# Design review: a nanobody against a bacteriocin immunity protein

The target is the bacteriocin immunity protein of Streptococcus cuniculipharyngis.

Target sequence: MCLTIDKEDKLMTEQENIRQVLADPKVQAKPKLSQLFSVALTRLDTEQASQVMPSLMYDISLYLTLNHYTAPKSVLDFAQTYQKTYHQARGIGSALRMLAQSLTSLK

Starting nanobody, numbered sequentially along the chain: QVQLQESGGGLVQAGGSLRLSCKASGITLRTNNVTWYRQAPGKERELVALITTGGTIFTVDSVKGRFTISRDNVQNTVYLEMNNLKPEDTAVYYCNAFDLRTREDYWGQGTQVTVSS

Computed backbone of the complex, before any changes:
Amino acid sequence: MCLTIDKEDKLMTEQENIRQVLADPKVQAKPKLSQLFSVALTRLDTEQASQVMPSLMYDISLYLTLNHYTAPKSVLDFAQTYQKTYHQARGIGSALRMLAQSLTSLK
Amino acid sequence: QVQLQESGGGLVQAGGSLRLSCKASGITLRTNNVTWYRQAPGKERELVALITTGGTIFTVDSVKGRFTISRDNVQNTVYLEMNNLKPEDTAVYYCNAFDLRTREDYWGQGTQVTVSS
């Protein structure tokens, strides 16, 4: 038996990534943001990620639109991680596309 | 009418313990996410711990291992057990109940916790 079986080769689950966002002190200081992620965490107890994550991504996009595309880095990283997998094609989805362009232009 | 009543705050010496209660009337906490926040003077309100309707728990790193959130659906109450208290835990503690169906939330009035050195 080589170490390949014991090596961490799985992606973090949606729940684990949500918990990482909730661990950000800047998110903790903003009840509206922490509520978005805690609601998603609750729904994932009983629903599939394919049902929950598009709603969460929509809510993040709306938050960004209403807040001048400003959010804690953990929220932006989360959105970028899931943009392609759980993409919302309509309206608010362009906020996530603009976010991706913004993060790229920073470097 | 919906009311959340925090209780159990007070003055305690560093290293001491307190148990906060958030008792609800007019709603059933079983169907709500319940979150404890705190706000120290001159600081922003910050998340401390939450418990989902399914019993999933999140606790912030600064209080992990010292604070425990729990739910008692029979008494319609959520608790925050605080052990090994430190002066930096001094704050007003608020409970928040978020109803996943209506997407409305409710706040308690807060209970003061003061930890003396």

All structures and outcomes here are computed rather than measured, so real binding may differ.

## CDR2 and CDR3 along the target's helices

The variant combining threonine 52 to isoleucine in CDR2 with arginine 103 to glycine in CDR3 is predicted to bind far worse than the starting design. Thr52 originally hydrogen-bonds to target Asp45, and Arg103 forms a salt bridge with target Asp59. Neither replacement can make those polar contacts, and the nanobody no longer docks reliably, though either substitution could be responsible.

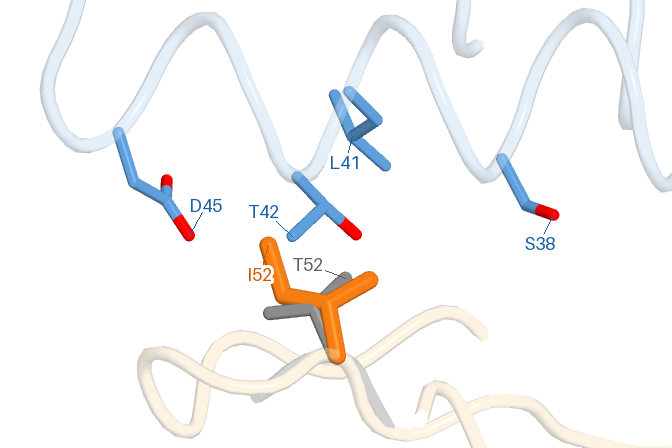
Threonine 52 to isoleucine overlaid on the earlier pose, with the old side chain gray, the new one orange, and target Ser38, Leu41, Thr42 and Asp45 blue. Throughout, dashed lines are the polar contacts of just the one model drawn; some don't hold up in repeat predictions, and the text doesn't count them.

Following isoleucine 57 to leucine in CDR2, the complex shows essentially unchanged predicted binding. Either residue hydrogen-bonds to target Arg19 through its backbone, which probably explains the tolerance. Framework Glu44 loses contact with target Ala29 at no evident cost, and the starting design remains the running best.

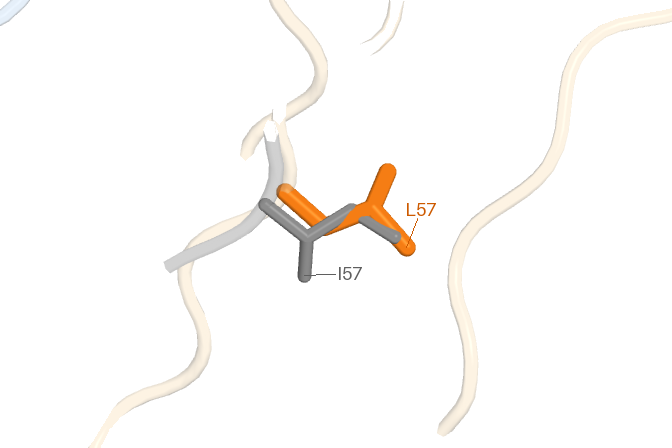
Isoleucine 57 to leucine, with no target residue near enough to draw.

For leucine 50 to histidine in CDR2 with aspartate 105 to leucine in CDR3, the computed call on binding is strongly unfavorable. Leu50 originally rests against target Ser38, while Asp105 hydrogen-bonds to target Gln35. The variant has no dependable placement; disturbed packing, the lost hydrogen bond, or both could account for that.

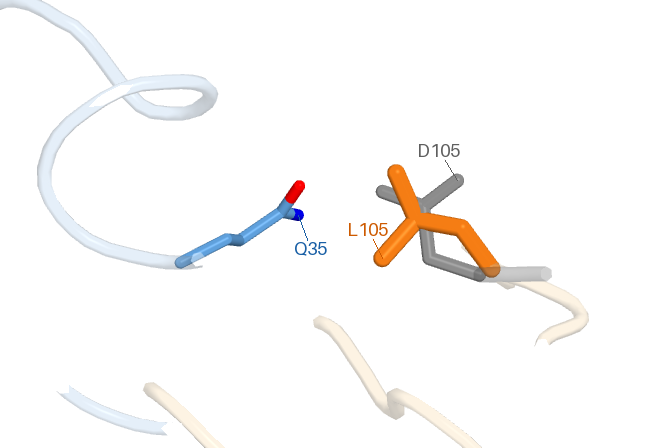
Aspartate 105 to leucine overlaid on the earlier pose, beside target Gln35.

I'd call threonine 56 to histidine in CDR2 a predicted loser for binding. Histidine keeps the hydrogen bond to target Asp45 but gives up threonine's packing against target Leu41. The bonds from binder Thr52 to target Asp45 and from binder Ile57 to target Arg19 also disappear, suggesting that the larger ring displaces its neighbors.

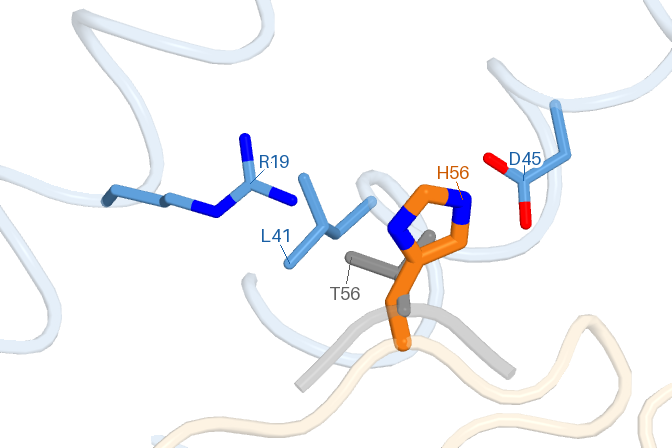
Threonine 56 to histidine, with target Arg19, Leu41 and Asp45.

With asparagine 96 to histidine in CDR3, the modelled association seems to deteriorate sharply. Asn96 only grazes target Gln35, yet the variant has no convincing bound arrangement. The contacts do not explain so large an effect.

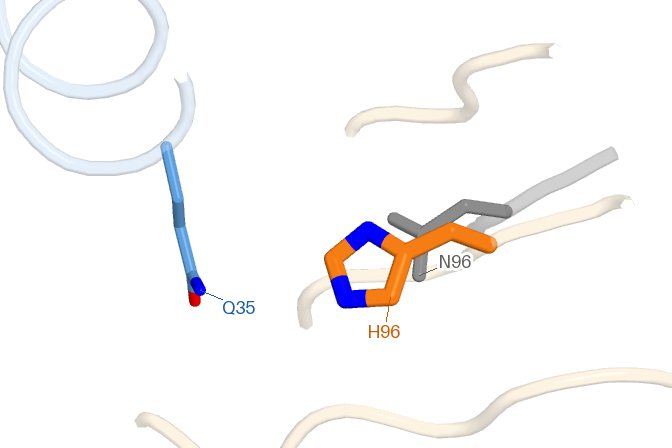
Asparagine 96 to histidine, near target Gln35.

## The helix face around target Ser38 and Val39

In the presence of asparagine 33 to leucine in CDR1 and leucine 50 to serine in CDR2, predicted binding appears enhanced, and this variant becomes the running best. Asn33 hydrogen-bonds to target Thr42 and the backbone of target Ser38, whereas Leu33 lies against target Ser38 and Val39. Ser50 makes no lasting contact, and binder Tyr37, Glu44 and Phe58 lose contacts with target Ser34, Ala29 and Ala23, respectively. Nonpolar packing at position 33 may outweigh these losses, but this pair alone cannot apportion credit.

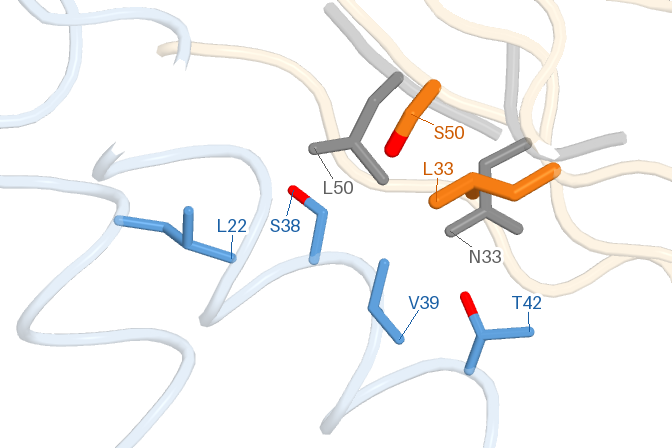
Asparagine 33 to leucine and leucine 50 to serine, with target Leu22, Ser38, Val39 and Thr42.

The variant with leucine 33 to asparagine and aspartate 105 to serine looks, in prediction, like a far worse binder than the running best. It removes both the leucine that covers target Ser38 and Val39 and the carboxylate that bonds to target Gln35. No reliable complex emerges from which to read new contacts.

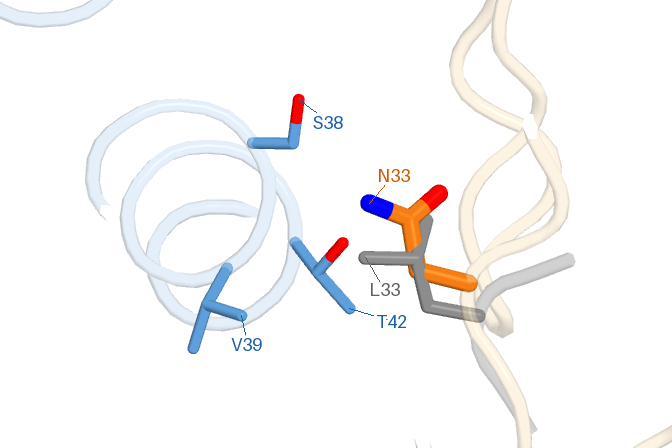
Leucine 33 to asparagine in the paired variant, with target Ser38, Val39 and Thr42.

Following leucine 33 to asparagine alone, the complex shows severely impaired predicted binding. Docking is again uncertain, even with binder Asp105 intact. This sequence is simply the starting design with Ser50, which suggests that the serine is a liability and that Leu33's packing against target Ser38 and Val39 compensates for it.

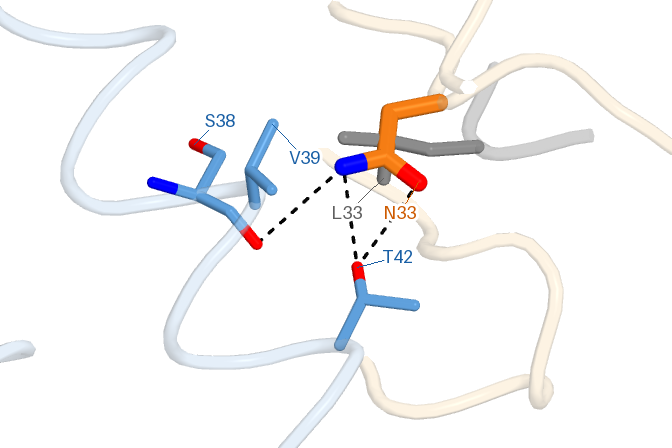
Leucine 33 to asparagine alone, with target Ser38, Val39 and Thr42.

Leucine 100 to aspartate in CDR3 receives an unfavorable call for predicted binding. Leucine contacts target Thr42, whereas aspartate sits against target Val39, plausibly a poor environment for a charge. Framework Tyr37 gains hydrogen bonds to target Pro31 and Ser34, but binder Thr52 loses its bond to target Asp45.

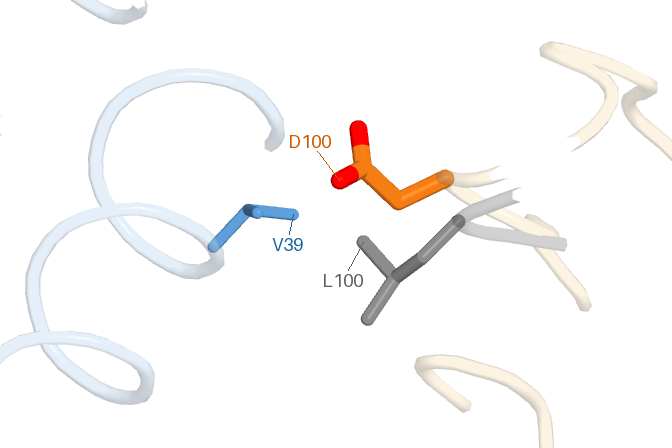
Leucine 100 to aspartate near target Val39, with the old binder overlaid on the new pose.

I'd call phenylalanine 98 to serine in CDR3 a heavy loser for predicted binding. The phenyl ring lies across target Gln35 and Val39, and with serine the nanobody finds no well-defined position. A small polar side chain probably cannot replace that broad packing surface.

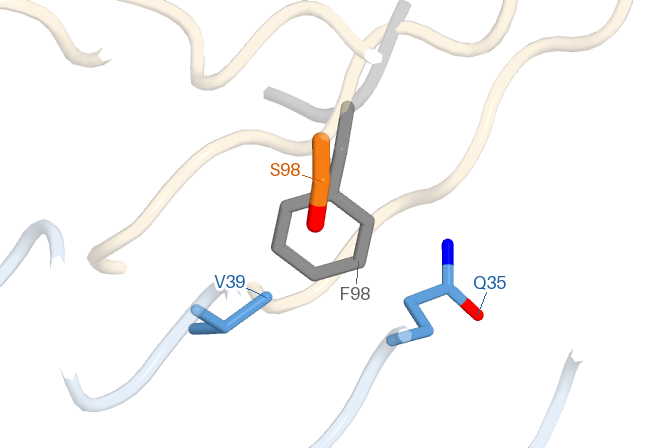
Phenylalanine 98 to serine, with target Gln35 and Val39.

With serine 50 to leucine, the modelled association seems to improve greatly. Where serine has no stable partner, leucine again meets target Ser38. Binder Thr56 also gains contact with target Leu41, and binder Phe58 with target Ala23, so filling this space may seat the rest of CDR2. This variant, carrying Leu33 and Leu50, becomes the running best.

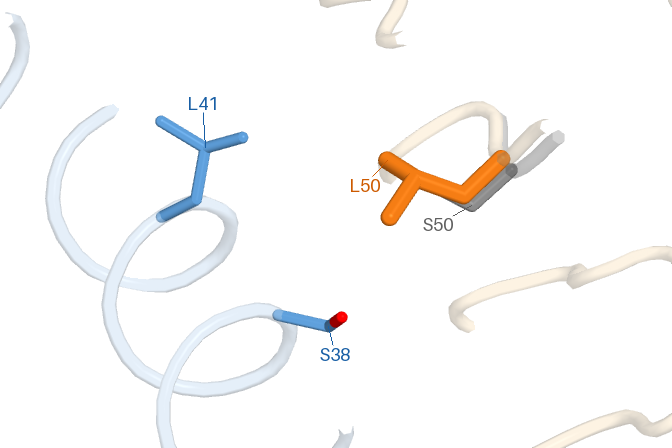
Serine 50 to leucine, with target Ser38 and Leu41.

## Target Asp45 and the neighboring surfaces

In the presence of threonine 52 to isoleucine alone, predicted binding appears greatly diminished. Threonine touches target Leu41 and Thr42 and hydrogen-bonds to target Asp45. Isoleucine still touches Thr42 and Asp45 but has no hydroxyl to offer. Binder Gly54 and Thr56 lose their bonds to Asp45 too, suggesting that Thr52 organizes a polar network around this carboxylate.

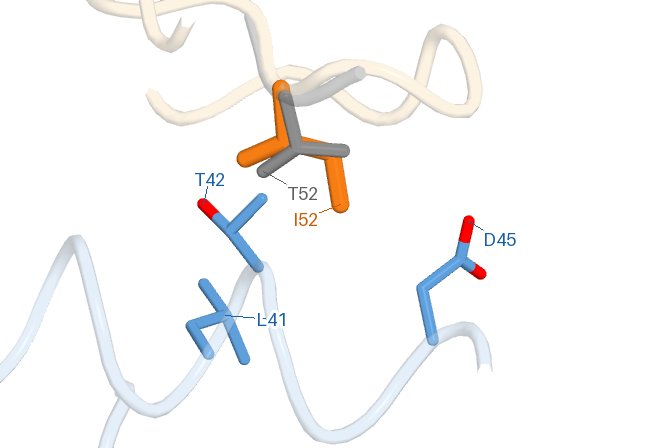
Threonine 52 to isoleucine, with target Leu41, Thr42 and Asp45.

The isoleucine 57 to leucine variant, now in the Leu33 background, is predicted to bind neither better nor worse than the running best. The backbone bond to target Arg19 persists, again suggesting that this side chain's branching matters little. Binder Leu100 picks up contact with target Val39, but the substitution is not carried forward.

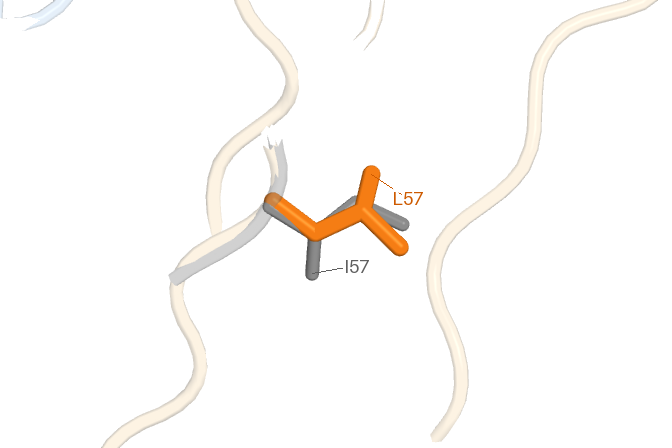
Isoleucine 57 to leucine, with no target residue within drawing distance.

Following leucine 33 to tryptophan, the complex shows badly impaired computed binding. Leucine fits against target Ser38 and Val39, while tryptophan leaves the binding geometry unresolved. The indole is probably too bulky for the space, so hydrophobicity alone seems insufficient here.

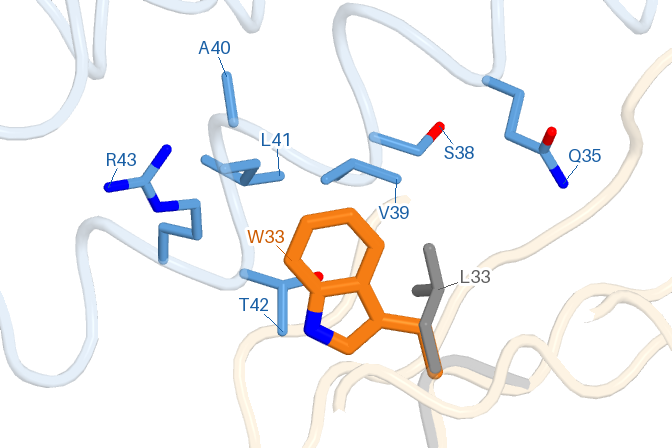
Leucine 33 to tryptophan overlaid on the earlier pose, with target Gln35 and Ser38 through Arg43.

For glycine 54 to isoleucine in CDR2 with aspartate 105 to serine, the call on predicted binding is unfavorable. Glycine's backbone hydrogen bond to target Asp45 gives way to simple packing, and Ser105 scarcely reaches target Gln35, the aspartate's hydrogen-bond partner. Binder Thr53 and Thr56 also come away from target Thr42 and Leu41. Glycine may permit a turn that isoleucine resists, though the two substitutions are not separated.

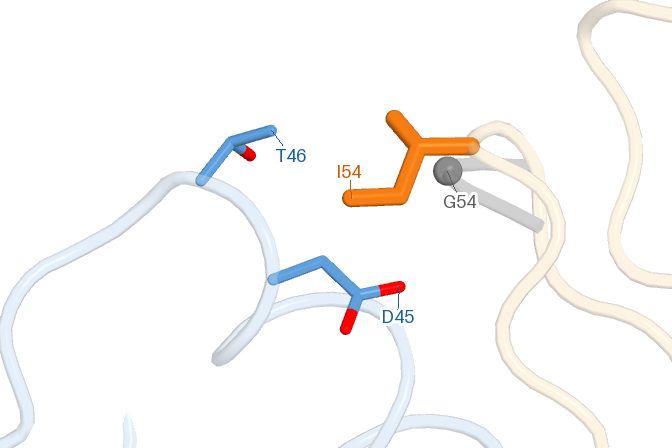
Glycine 54 to isoleucine, with target Asp45 and Thr46.

## The loops spanning target Gln35 to Thr46

I'd call phenylalanine 98 to tyrosine neutral for predicted binding. Both rings cover target Gln35 and Val39, and the added hydroxyl makes no new contact. Taken with the serine result, this points to the aromatic surface as the useful feature. The running best keeps Phe98.

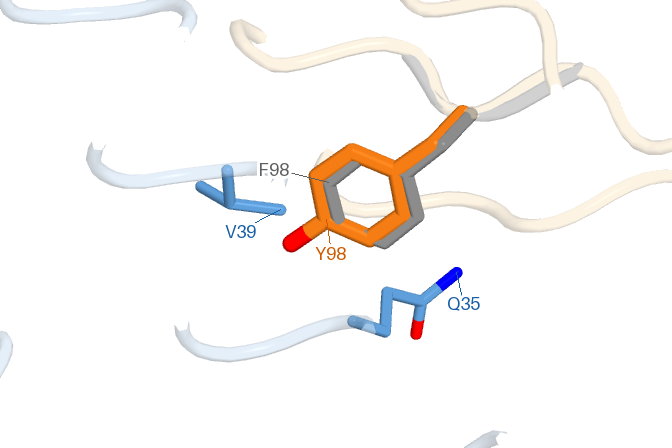
Phenylalanine 98 to tyrosine, with target Gln35 and Val39.

With glycine 54 to glutamate and leucine 100 to serine, the modelled association seems to deteriorate. Glu54 lies against target Asp45 and Thr46 without glycine's backbone bond, bringing like charges together. Ser100 gives up leucine's contact with target Thr42 and only brushes target Val39 and Arg43. Binder Thr53, Thr56 and Phe98 lose some packing as well. Repulsion, loop strain and reduced nonpolar surface are all possible contributors.

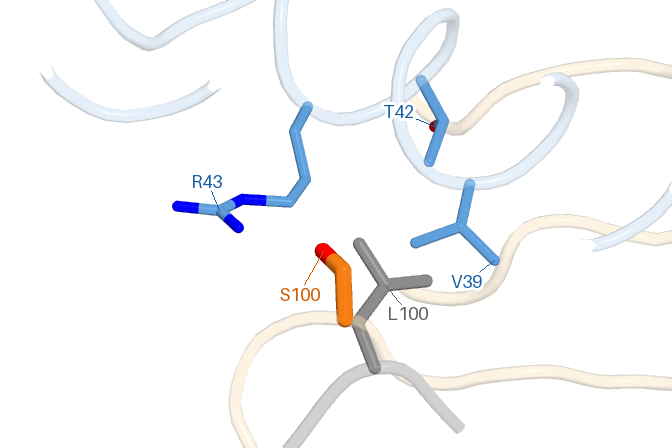
Leucine 100 to serine, with target Val39, Thr42 and Arg43.

In the presence of leucine 33 to valine and phenylalanine 98 to arginine, predicted binding appears much diminished. The shorter valine meets target Thr42 instead of Ser38 and Val39, while arginine keeps the ring's contact with target Val39 but not Gln35. Binder Tyr37 and Leu100 gain contacts, but binder Gly54 and Thr56 lose theirs with target Asp45 and Leu41, respectively. Either substitution could weaken the nonpolar cover over this helix.

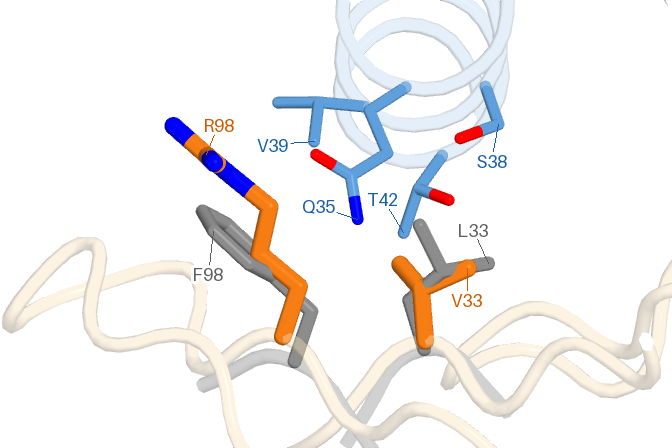
Leucine 33 to valine and phenylalanine 98 to arginine, with target Gln35, Ser38, Val39 and Thr42.

The variant pairing leucine 33 to glutamine with threonine 53 to lysine in CDR2 looks like a far worse binder than the running best in the prediction. Gln33 retains leucine's packing partners and adds hydrogen bonds to target Ser38 and Thr42. Lys53, however, hardly reaches Thr42, against which threonine rests, and binder Gly54 and Ile57 lose their backbone bonds to target Asp45 and Arg19. The new bonds may not repay the cost of burying an amide, or lysine may unsettle CDR2.

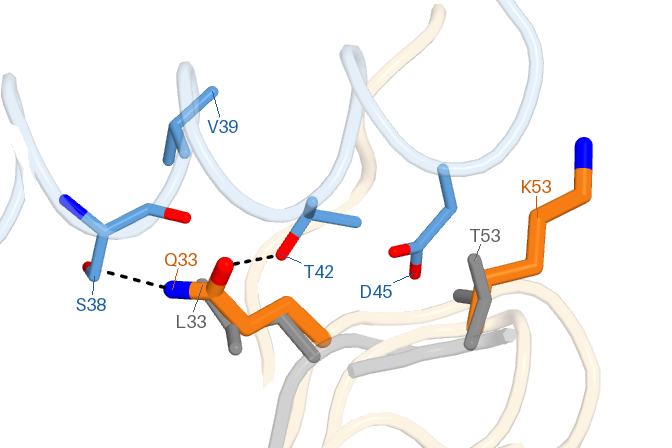
Leucine 33 to glutamine and threonine 53 to lysine, with target Ser38, Val39, Thr42 and Asp45.

## The whole interface

The best design overall comes from restoring Leu50 while keeping Leu33, so it differs from the start only by asparagine 33 to leucine. It is predicted to bind far better than the starting nanobody, with a confidently modelled interface.

Final sequence: QVQLQESGGGLVQAGGSLRLSCKASGITLRTNLVTWYRQAPGKERELVALITTGGTIFTVDSVKGRFTISRDNVQNTVYLEMNNLKPEDTAVYYCNAFDLRTREDYWGQGTQVTVSS

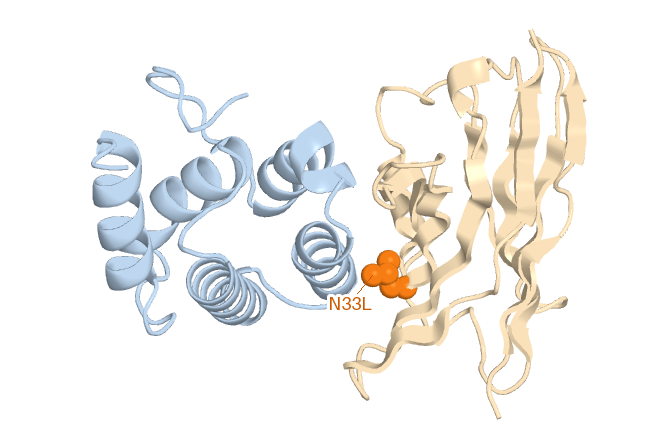
The final complex, with the target pale blue, the binder pale orange and the asparagine 33 to leucine substitution as orange spheres.

The predictions favor well-fitted nonpolar side chains over target Gln35, Ser38, Val39 and Thr42: leucine at binder positions 33, 50 and 100, and phenylalanine or tyrosine at 98. Around target Asp45 they favor small hydrogen-bond donors, namely binder Thr52, Thr56 and the backbone of Gly54. Binder Asn96 is worth keeping despite its slight contact. So are Thr53, Gly54 and Asp105, although these are only changed in pairs.

At the edge of the site, binder position 57 bonds to target Arg19 through its backbone and accepts isoleucine or leucine. Binder Phe58 covers target Arg19, Leu22 and Ala23, and framework Tyr37, Arg45, Leu47 and Val60 meet target Pro31 or Gln28, but no variant tests these positions.

The predictions argue against asparagine or tryptophan at binder position 33, serine at 50 or 98, aspartate at 100, histidine at 56 or 96, and isoleucine in place of the hydroxyl-bearing Thr52. They favor close packing along the helix, with the polar network at target Asp45 left intact.